# A helical minibinder for a DUF2442 protein

The starting design was a 93-residue minibinder that laid its fifth helix against the target, a DUF2442 domain-containing protein from Chromatiaceae. All structures and effects on binding here came from computation, not experiment.

Target sequence: MRIAEIIHLENHVLLVASEDGAMGLFDIKPYLTGEVFAALQDDDEFTAVHNGGSFIEWACSADLSADTIEAHLIPAPPEIVQQFARRRHHAARSTG

Starting design: QEIAEFFRLLEGAKEGGEEEEKKFIKFLEERGFDESLAKAFIELLKAKTKEDRKKYFSEFTKDFRKQYPTLDPENQKFAQIIFADAKLEFLSQ

Computed backbone of the complex, before any changes:
């Protein structure tokens, strides 16, 4: 899986979109017991996530591979997938 | 289906009047959310300015954070979909 976009939600959940158009929800709570990941309980740390394409990484240096994310991704409902696709369409046409 | 019903009622609240809004509010209340959260979501859907979108999404998020831990596990799973939609509505602007 190659990650196209990450959108942080509440309660340590990420909305993840792949380059091939698949989309799902990923819960990082199971990882928060790890020492490196414990900082992500702070919302400012959790929201400081960036897309590495084959991984994601937080400012605190916690990271997760796209393979790990794909293995635990819960598919998003079609309505969310459609709404995300419409958003990307508008953003692509926008100058701004 | 519960997810499909959510999106149907959401669309009704976005385009409809007070009766459609009441149905949407009631649907969320049955799933453990309070009226203020549901109203903030409706205002987010109807907001015309970036300022109002930020305001109502912020109000929705504050209420969501307080209420989410009080929900049973099934309603928590449903709530993740609710927040995802609200976030995408906020970002679509």
């Amino acid at each position: 899986m190659r990650i196209a976009e990450i959108i942080h939600l509440e309660n340590h959940v990420l909305l993840v979109a792949s380059e091939d158009g698949a989309m799902g929800l990923f819960d990082i709570k199971p990882y928060l017991t790890g020492e490196v990941f414990a900082a992500l309980q702070d919302d400012d740390e959790f929201t400081a996530v960036h897309n590495g394409g084959s991984f994601i990484e937080w400012a605190c240096s916690a990271d997760l591979s796209a393979d790990t994310i794909e293995a635990h991704l819960i598919p998003a409902p079609p309505e969310i997938v459609q709404q995300f696709a419409r958003r990307r369409h508008h953003a692509a046409r926008s100058t701004g | 289906q519960e997810i499909a019903e959510f999106f149907r009622l959401l669309e009704g609240a976005k385009e409809g009047g007070e009766e459609e809004e009441k149905k949407f509010i009631k649907f969320l209340e049955e799933r453990g959310f309070d009226e203020s959260l549901a109203k903030a979501f409706i205002e987010l859907l109807k907001a015309k300015t970036k300022e109002d979108r930020k305001k109502y999404f912020s109000e929705f998020t504050k209420d969501f954070r307080k209420q989410y831990p009080t929900l049973d596990p099934e309603n928590q799973k449903f709530a993740q979909i609710i927040f995802a939609d609200a976030k995408l509505e906020f970002l679509s602007q």

The binder's helix 5 covered a largely hydrophobic surface that included target Ile7, Leu9, Leu15, Ile80 and Phe84. On one side, helix 1 rested on target Pro77, Glu79 and Ile80. On the other, helix 4 and the following loop met target Glu10, Asn11 and Asp43. Each candidate was made from the baseline, the best design up to that point, and compared with it.

## Helix 5 and its flanks

The first replacement, lysine 87 to alanine in helix 5, was expected to reduce affinity sharply. The lysine had lain against target Ile7 and Leu9 and hydrogen-bonded to the backbone of His8. Alanine offered neither the reach nor the amino group, which may explain why no reliable pose emerged.

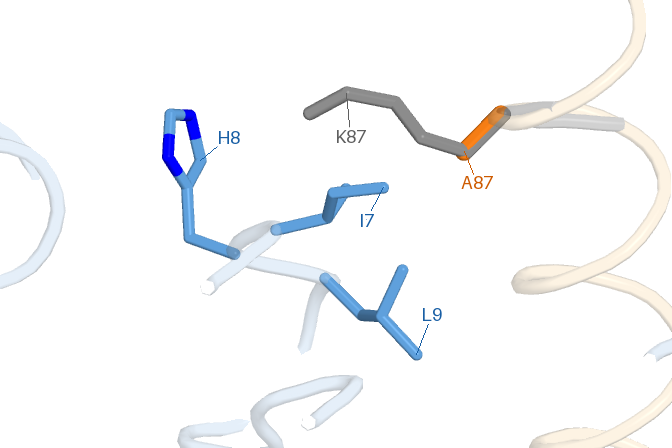
Lysine 87 to alanine, overlaid on the earlier pose, with the old side chain gray, the new one orange, and target Ile7, His8 and Leu9 blue. Only one of the repeated predictions is pictured each time, with dashes for its possible hydrogen bonds; the text follows the consensus of the predictions, so the two can differ.

Changing alanine 84 to phenylalanine and leucine 88 to glutamine, both in helix 5, also brought a large predicted loss. Ala84 had only grazed target Leu9 and Ile80, while Leu88 had nestled among target Leu15, Ile80, Gln83 and Phe84. The candidate could not be placed with confidence, and either added bulk or a buried amide could have been responsible.

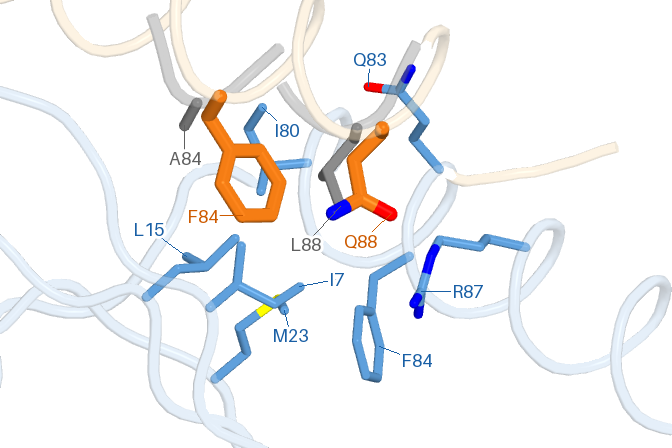
Leucine 88 to glutamine and alanine 84 to phenylalanine, overlaid on the earlier pose near target Leu15, Ile80, Gln83 and Phe84.

In helix 1, phenylalanine 7 to tyrosine was expected to leave affinity about the same. The ring still met target Glu79 but no longer rested on Ile80. The hydroxyl seemed tolerable without being useful, and the baseline stood.

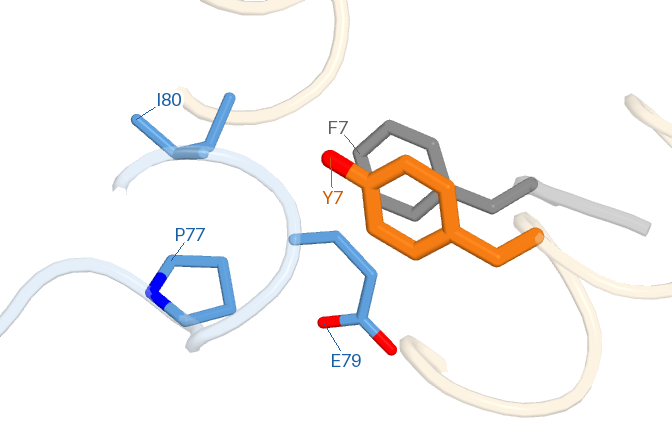
Phenylalanine 7 to tyrosine beside target Pro77, Glu79 and Ile80.

Tyrosine 68 to arginine, in the loop after helix 4, was expected to reduce affinity greatly. The ring had leaned on target Asn11, and without it the pose became uncertain. A flexible, charged chain was probably a poor substitute for that flat face.

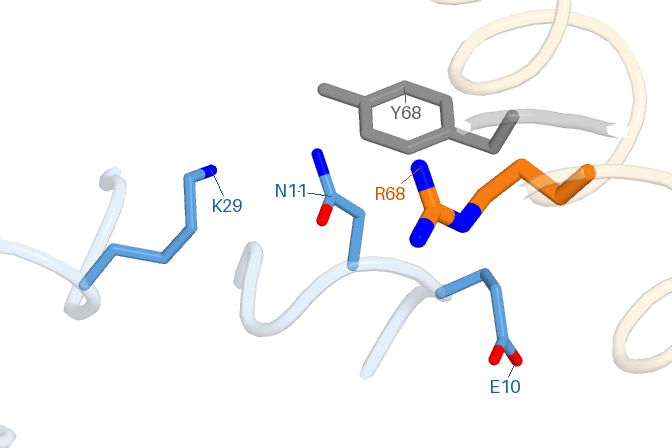
Tyrosine 68 to arginine near target Glu10, Asn11 and Lys29.

A steep drop in affinity was also expected from arginine 65 to isoleucine in helix 4. The arginine had formed salt bridges with target Glu10 and Asp43. No dependable pose remained, plausibly because a short hydrocarbon could not pair with those acids.

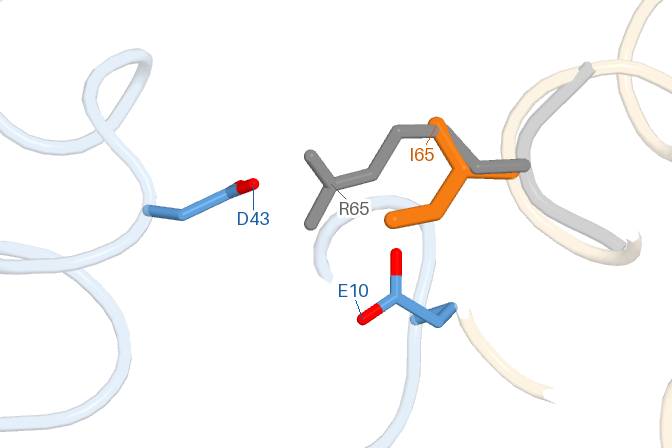
Arginine 65 to isoleucine, overlaid on the earlier pose by target Glu10 and Asp43.

The next candidate combined phenylalanine 7 to threonine with aspartate 85 to glutamate, and its expected affinity was far lower. Phe7 had covered target Glu79 and Ile80, whereas Asp85, in helix 5, had merely brushed target Ile80 and Gln83. Losing the ring was a plausible cause, but the pose was unresolved and the effects could not be separated.

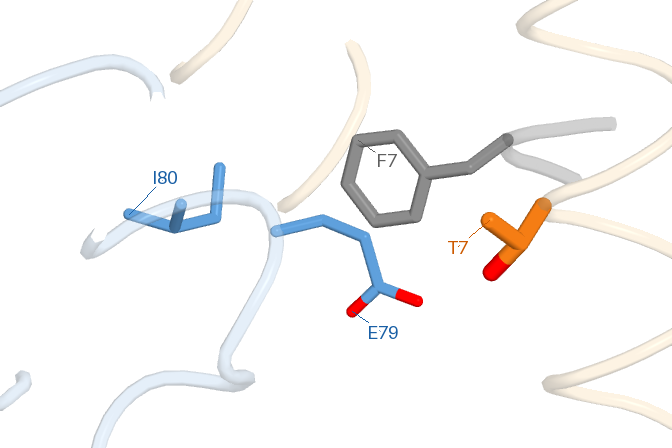
Phenylalanine 7 to threonine, overlaid on the earlier pose by target Glu79 and Ile80.

Alanine 84 to threonine with leucine 88 to methionine was expected to reduce affinity severely. Threonine added a polar branch near target Leu9 and Ile80, and methionine put a longer, unbranched chain at the patch around target Leu15 and Phe84. Either might have spoiled a close fit, but there was no trustworthy pose to inspect.

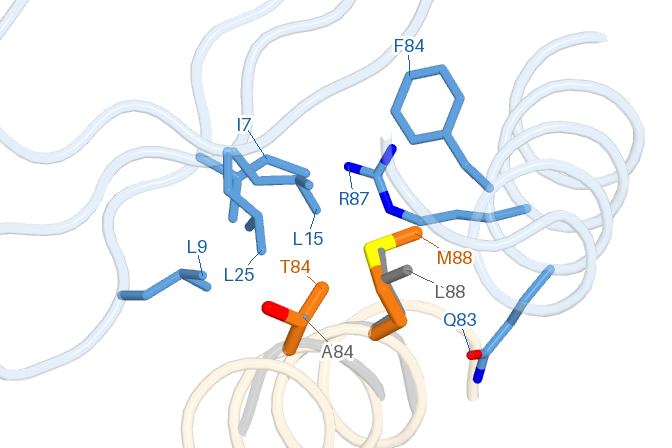
Leucine 88 to methionine and alanine 84 to threonine, overlaid on the earlier pose near target Leu9, Leu15, Gln83 and Phe84.

Together, tyrosine 68 to tryptophan, phenylalanine 83 to arginine and leucine 91 to tryptophan gave far weaker predicted binding. Tyr68 had touched target Asn11, while in helix 5 Phe83 had met target Leu9 and Glu10, and Leu91 target Ile7. The larger rings or the new charge could have left the pose uncertain. The starting design remained the baseline.

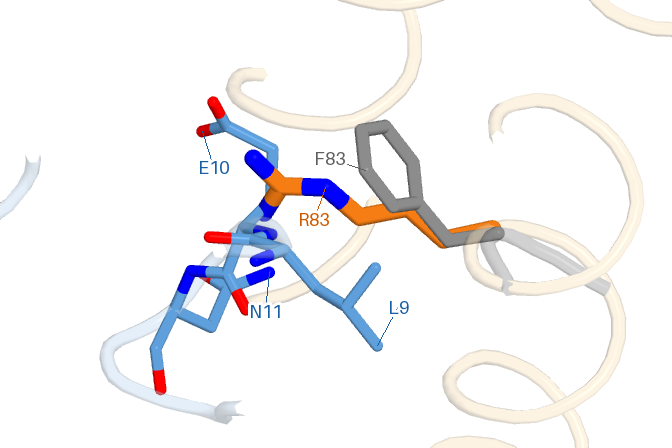
Phenylalanine 83 to arginine, overlaid on the earlier pose by target Leu9, Glu10 and Asn11.

## The hydrophobic surface and the loop beside it

Phenylalanine 83 to tyrosine with leucine 88 to isoleucine was expected to enhance affinity. Tyr83 still lay on target Leu9 and Glu10, and Ile88 kept leucine's partners, target Leu15, Ile80, Gln83 and Phe84. The unchanged contacts did not explain the gain, and both replacements entered the baseline.

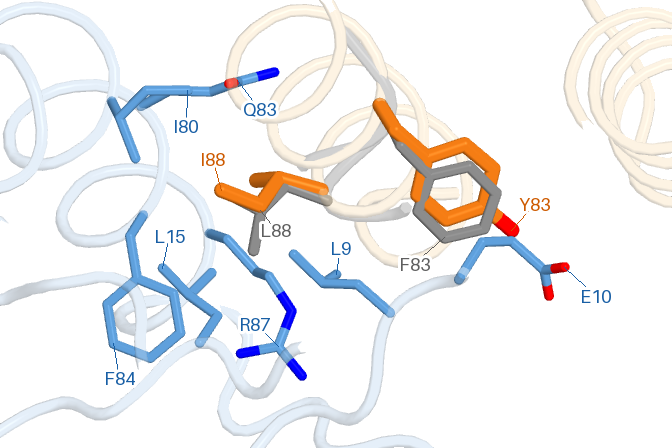
Leucine 88 to isoleucine and phenylalanine 83 to tyrosine among target Leu9, Glu10, Leu15, Ile80, Gln83 and Phe84.

Against this new baseline, phenylalanine 7 to leucine was expected to reduce affinity markedly. With the ring gone from target Glu79 and Ile80, no convincing pose was found. Since tyrosine had been tolerated, the site appeared to prefer an aromatic face over hydrophobicity alone.

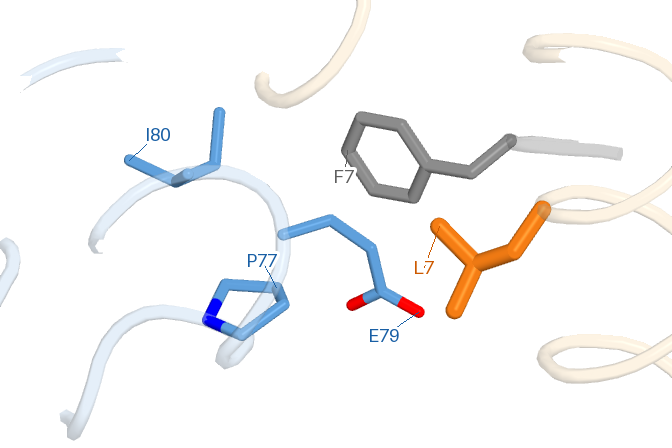
Phenylalanine 7 to leucine, overlaid on the earlier pose by target Pro77, Glu79 and Ile80.

Expected affinity fell steeply with lysine 87 to arginine and leucine 91 to phenylalanine. Lys87 had run along target Ile7 and Leu9, bonding to both the backbone and side chain of His8, and Leu91 had touched target Ile7 and Arg87. The pose became unreliable although charge and hydrophobic character were preserved, suggesting that shape mattered at one or both positions.

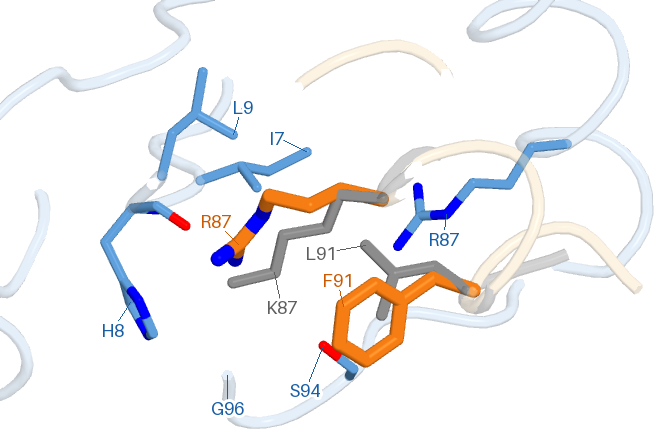
Lysine 87 to arginine and leucine 91 to phenylalanine, overlaid on the earlier pose near target Ile7, His8, Leu9 and Arg87.

Glutamate 2 to proline with tyrosine 68 to phenylalanine was expected to enhance affinity, and both were carried forward. Position 2, at the start of helix 1, had no lasting target contact before or after. Phe68 stayed against target Asn11, so the hydroxyl seemed dispensable, and Ile88 gained a contact with target Arg87. Neither replacement could be credited alone.

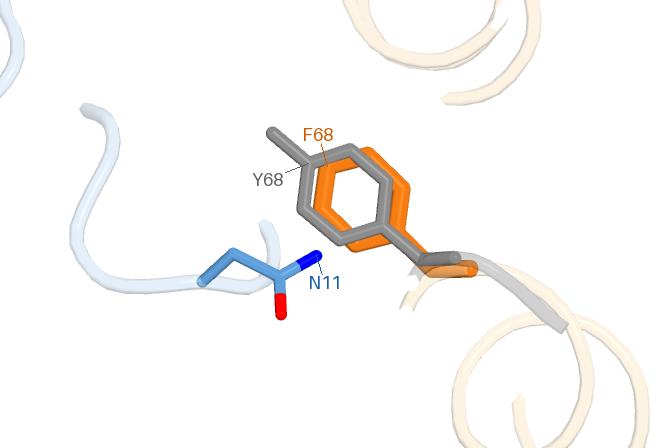
Tyrosine 68 to phenylalanine beside target Asn11.

Pairing phenylalanine 7 to leucine with phenylalanine 68 to methionine was expected to reduce affinity greatly. Leu7 reached target Glu79, Ile80 and Gln83, but Met68 let go of target Asn11. Along helix 5, Ala84 and Asp85 met target Phe84, and Asp85 formed a salt bridge with target Arg87. Meanwhile Ile88 lost target Ile80 and Gln83, and Leu91 lost target Ile7. The new contacts apparently did not make up for the old packing.

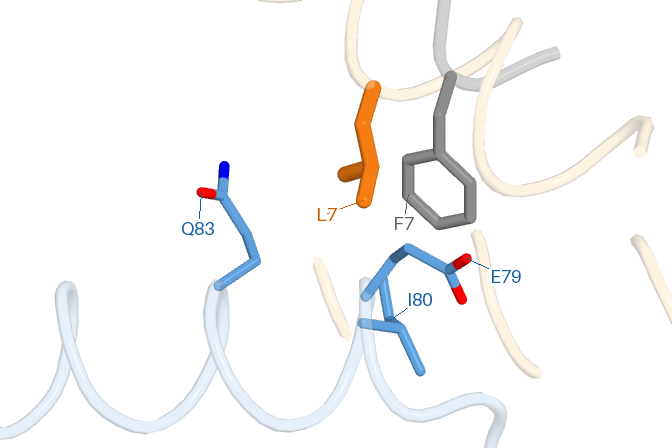
Phenylalanine 7 to leucine with target Glu79, Ile80 and Gln83.

## The polar edges and outer surface

On its own, aspartate 85 to serine was expected to enhance affinity. In this baseline the aspartate had pressed against target Ile80, whereas serine hydrogen-bonded to target Gln83 through both backbone and side chain. Trading a charge beside a hydrophobic residue for a small, neutral bonding partner probably helped. Ser85 was kept.

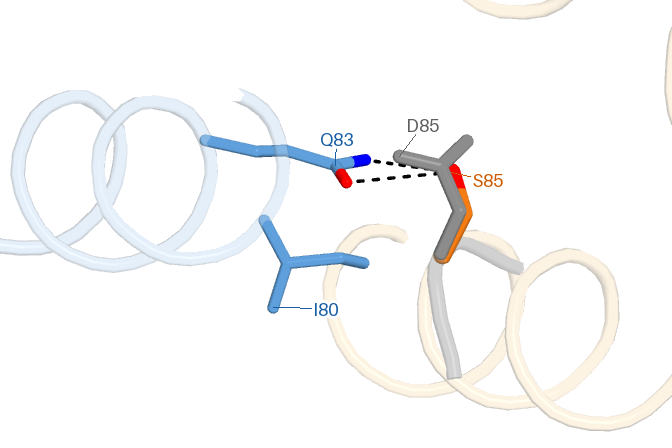
Aspartate 85 to serine beside target Ile80 and Gln83.

No appreciable change in affinity was expected from leucine 10 to methionine in helix 1. Both side chains only skimmed target Gln83, so there was presumably little to gain or lose. The baseline retained leucine.

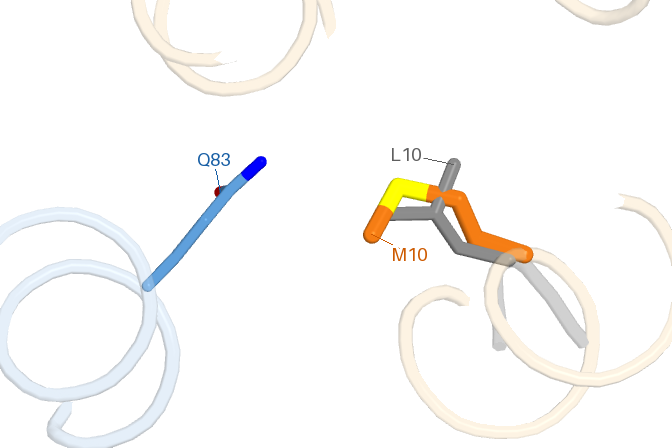
Leucine 10 to methionine near target Gln83.

Alanine 4 to serine with tyrosine 83 to lysine was expected to reduce affinity sharply. In helix 1, Ser4 turned a glancing contact with target Glu79 into a hydrogen bond. Lys83 stayed on target Leu9 and Glu10 and formed a salt bridge with the latter, but binder Arg65 lost its own bridge and packing there. Binder Phe68 now touched that glutamate, and binder Gln80 left target Val13 for Leu9 and the Glu10 backbone. The lysine may simply have displaced a better partner.

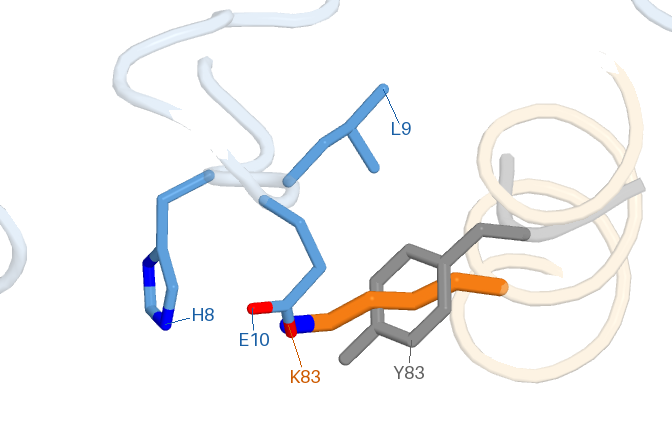
Tyrosine 83 to lysine beside target His8, Leu9 and Glu10.

Lysine 14 to tyrosine, tyrosine 83 to aspartate and glutamate 89 to aspartate together brought a large expected loss of affinity. Lys14, in helix 1, had sat near the like charge of target Arg87, so its removal might have offered relief. However, Asp83 put an acid by target Glu10, and shortening Glu89 in helix 5 risked its hydrogen bond to target Gln83 and salt bridge to Arg87. Without a reliable pose, these remained inferences.

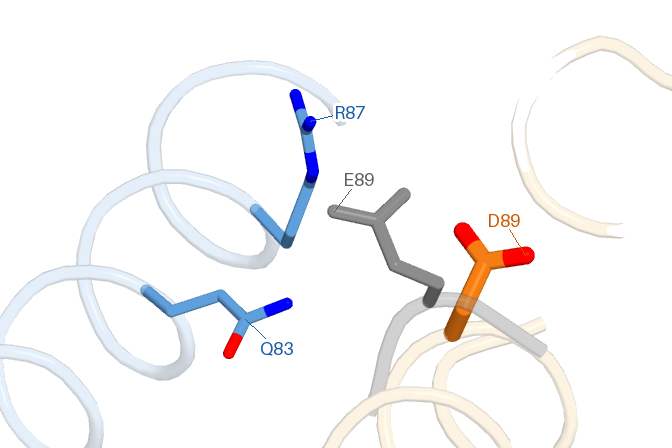
Glutamate 89 to aspartate, overlaid on the earlier pose by target Gln83 and Arg87.

Tyrosine 83 to glutamine, serine 92 to alanine and glutamine 93 to asparagine were jointly expected to enhance affinity, and all joined the baseline. The binder's new Gln83 preserved the packing on target Leu9 and Glu10 and added a hydrogen bond to the Glu10 backbone, while Arg65 regained its bridge to target Asp43. Ala92, ending helix 5, touched target Arg87 as serine had, and the terminal residue still made no steady contact. The new bond was a plausible contributor, though it was never isolated.

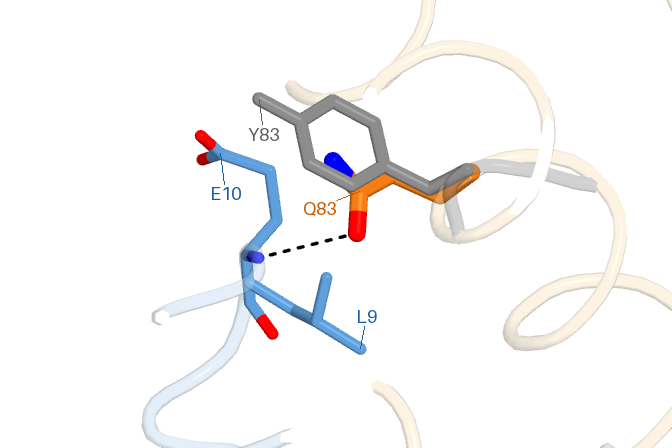
Tyrosine 83 to glutamine against target Leu9 and Glu10.

Glutamate 29 to glutamine in helix 2, with serine 36 to glutamate in helix 3, was expected to leave affinity essentially unchanged. Neither position engaged the target steadily before or after, and neither replacement was kept.

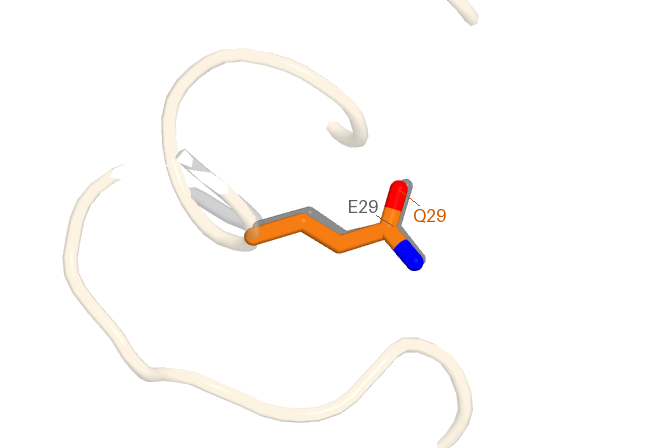
Glutamate 29 to glutamine, with no target residue near enough to draw.

## The interface as a whole

The best design carried Pro2, Phe68, Gln83, Ser85, Ile88, Ala92 and Asn93. Its interface was modelled with confidence, and its expected affinity was far above that of the starting design.

Final design: QPIAEFFRLLEGAKEGGEEEEKKFIKFLEERGFDESLAKAFIELLKAKTKEDRKKYFSEFTKDFRKQFPTLDPENQKFAQIIQASAKIEFLAN

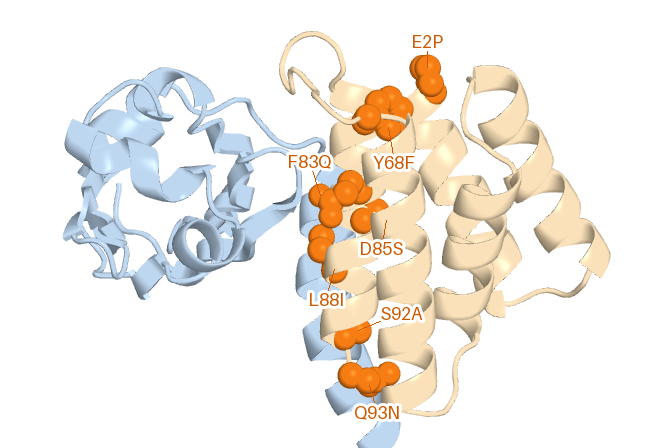
The final complex, with the target pale blue, the binder pale orange and the side chains that differ from the start as orange spheres.

The predictions favored a binder anchored by helix 5. That meant a branched hydrophobic side chain at 88 against target Leu15, Ile80 and Phe84, a lysine at 87 reaching target His8, and leucine at 91 on target Ile7. They also favored neutral hydrogen-bonding residues, with serine at 85 for target Gln83 and glutamine at 83 for the backbone of target Glu10. On the flanks, they preferred arginine at 65 for target Glu10 and Asp43, and a phenylalanine-sized ring at both 7 and 68.

The clearest things to avoid were removing those rings or shortening Arg65 or Lys87 to a nonpolar side chain. A charge at binder position 83, extra bulk at 84 or 91, and glutamine or methionine at 88 also accompanied large predicted losses, although only alongside other replacements. Overall, the predictions favored new polar contacts where the established packing and the Arg65 bridge to target Glu10 stayed intact.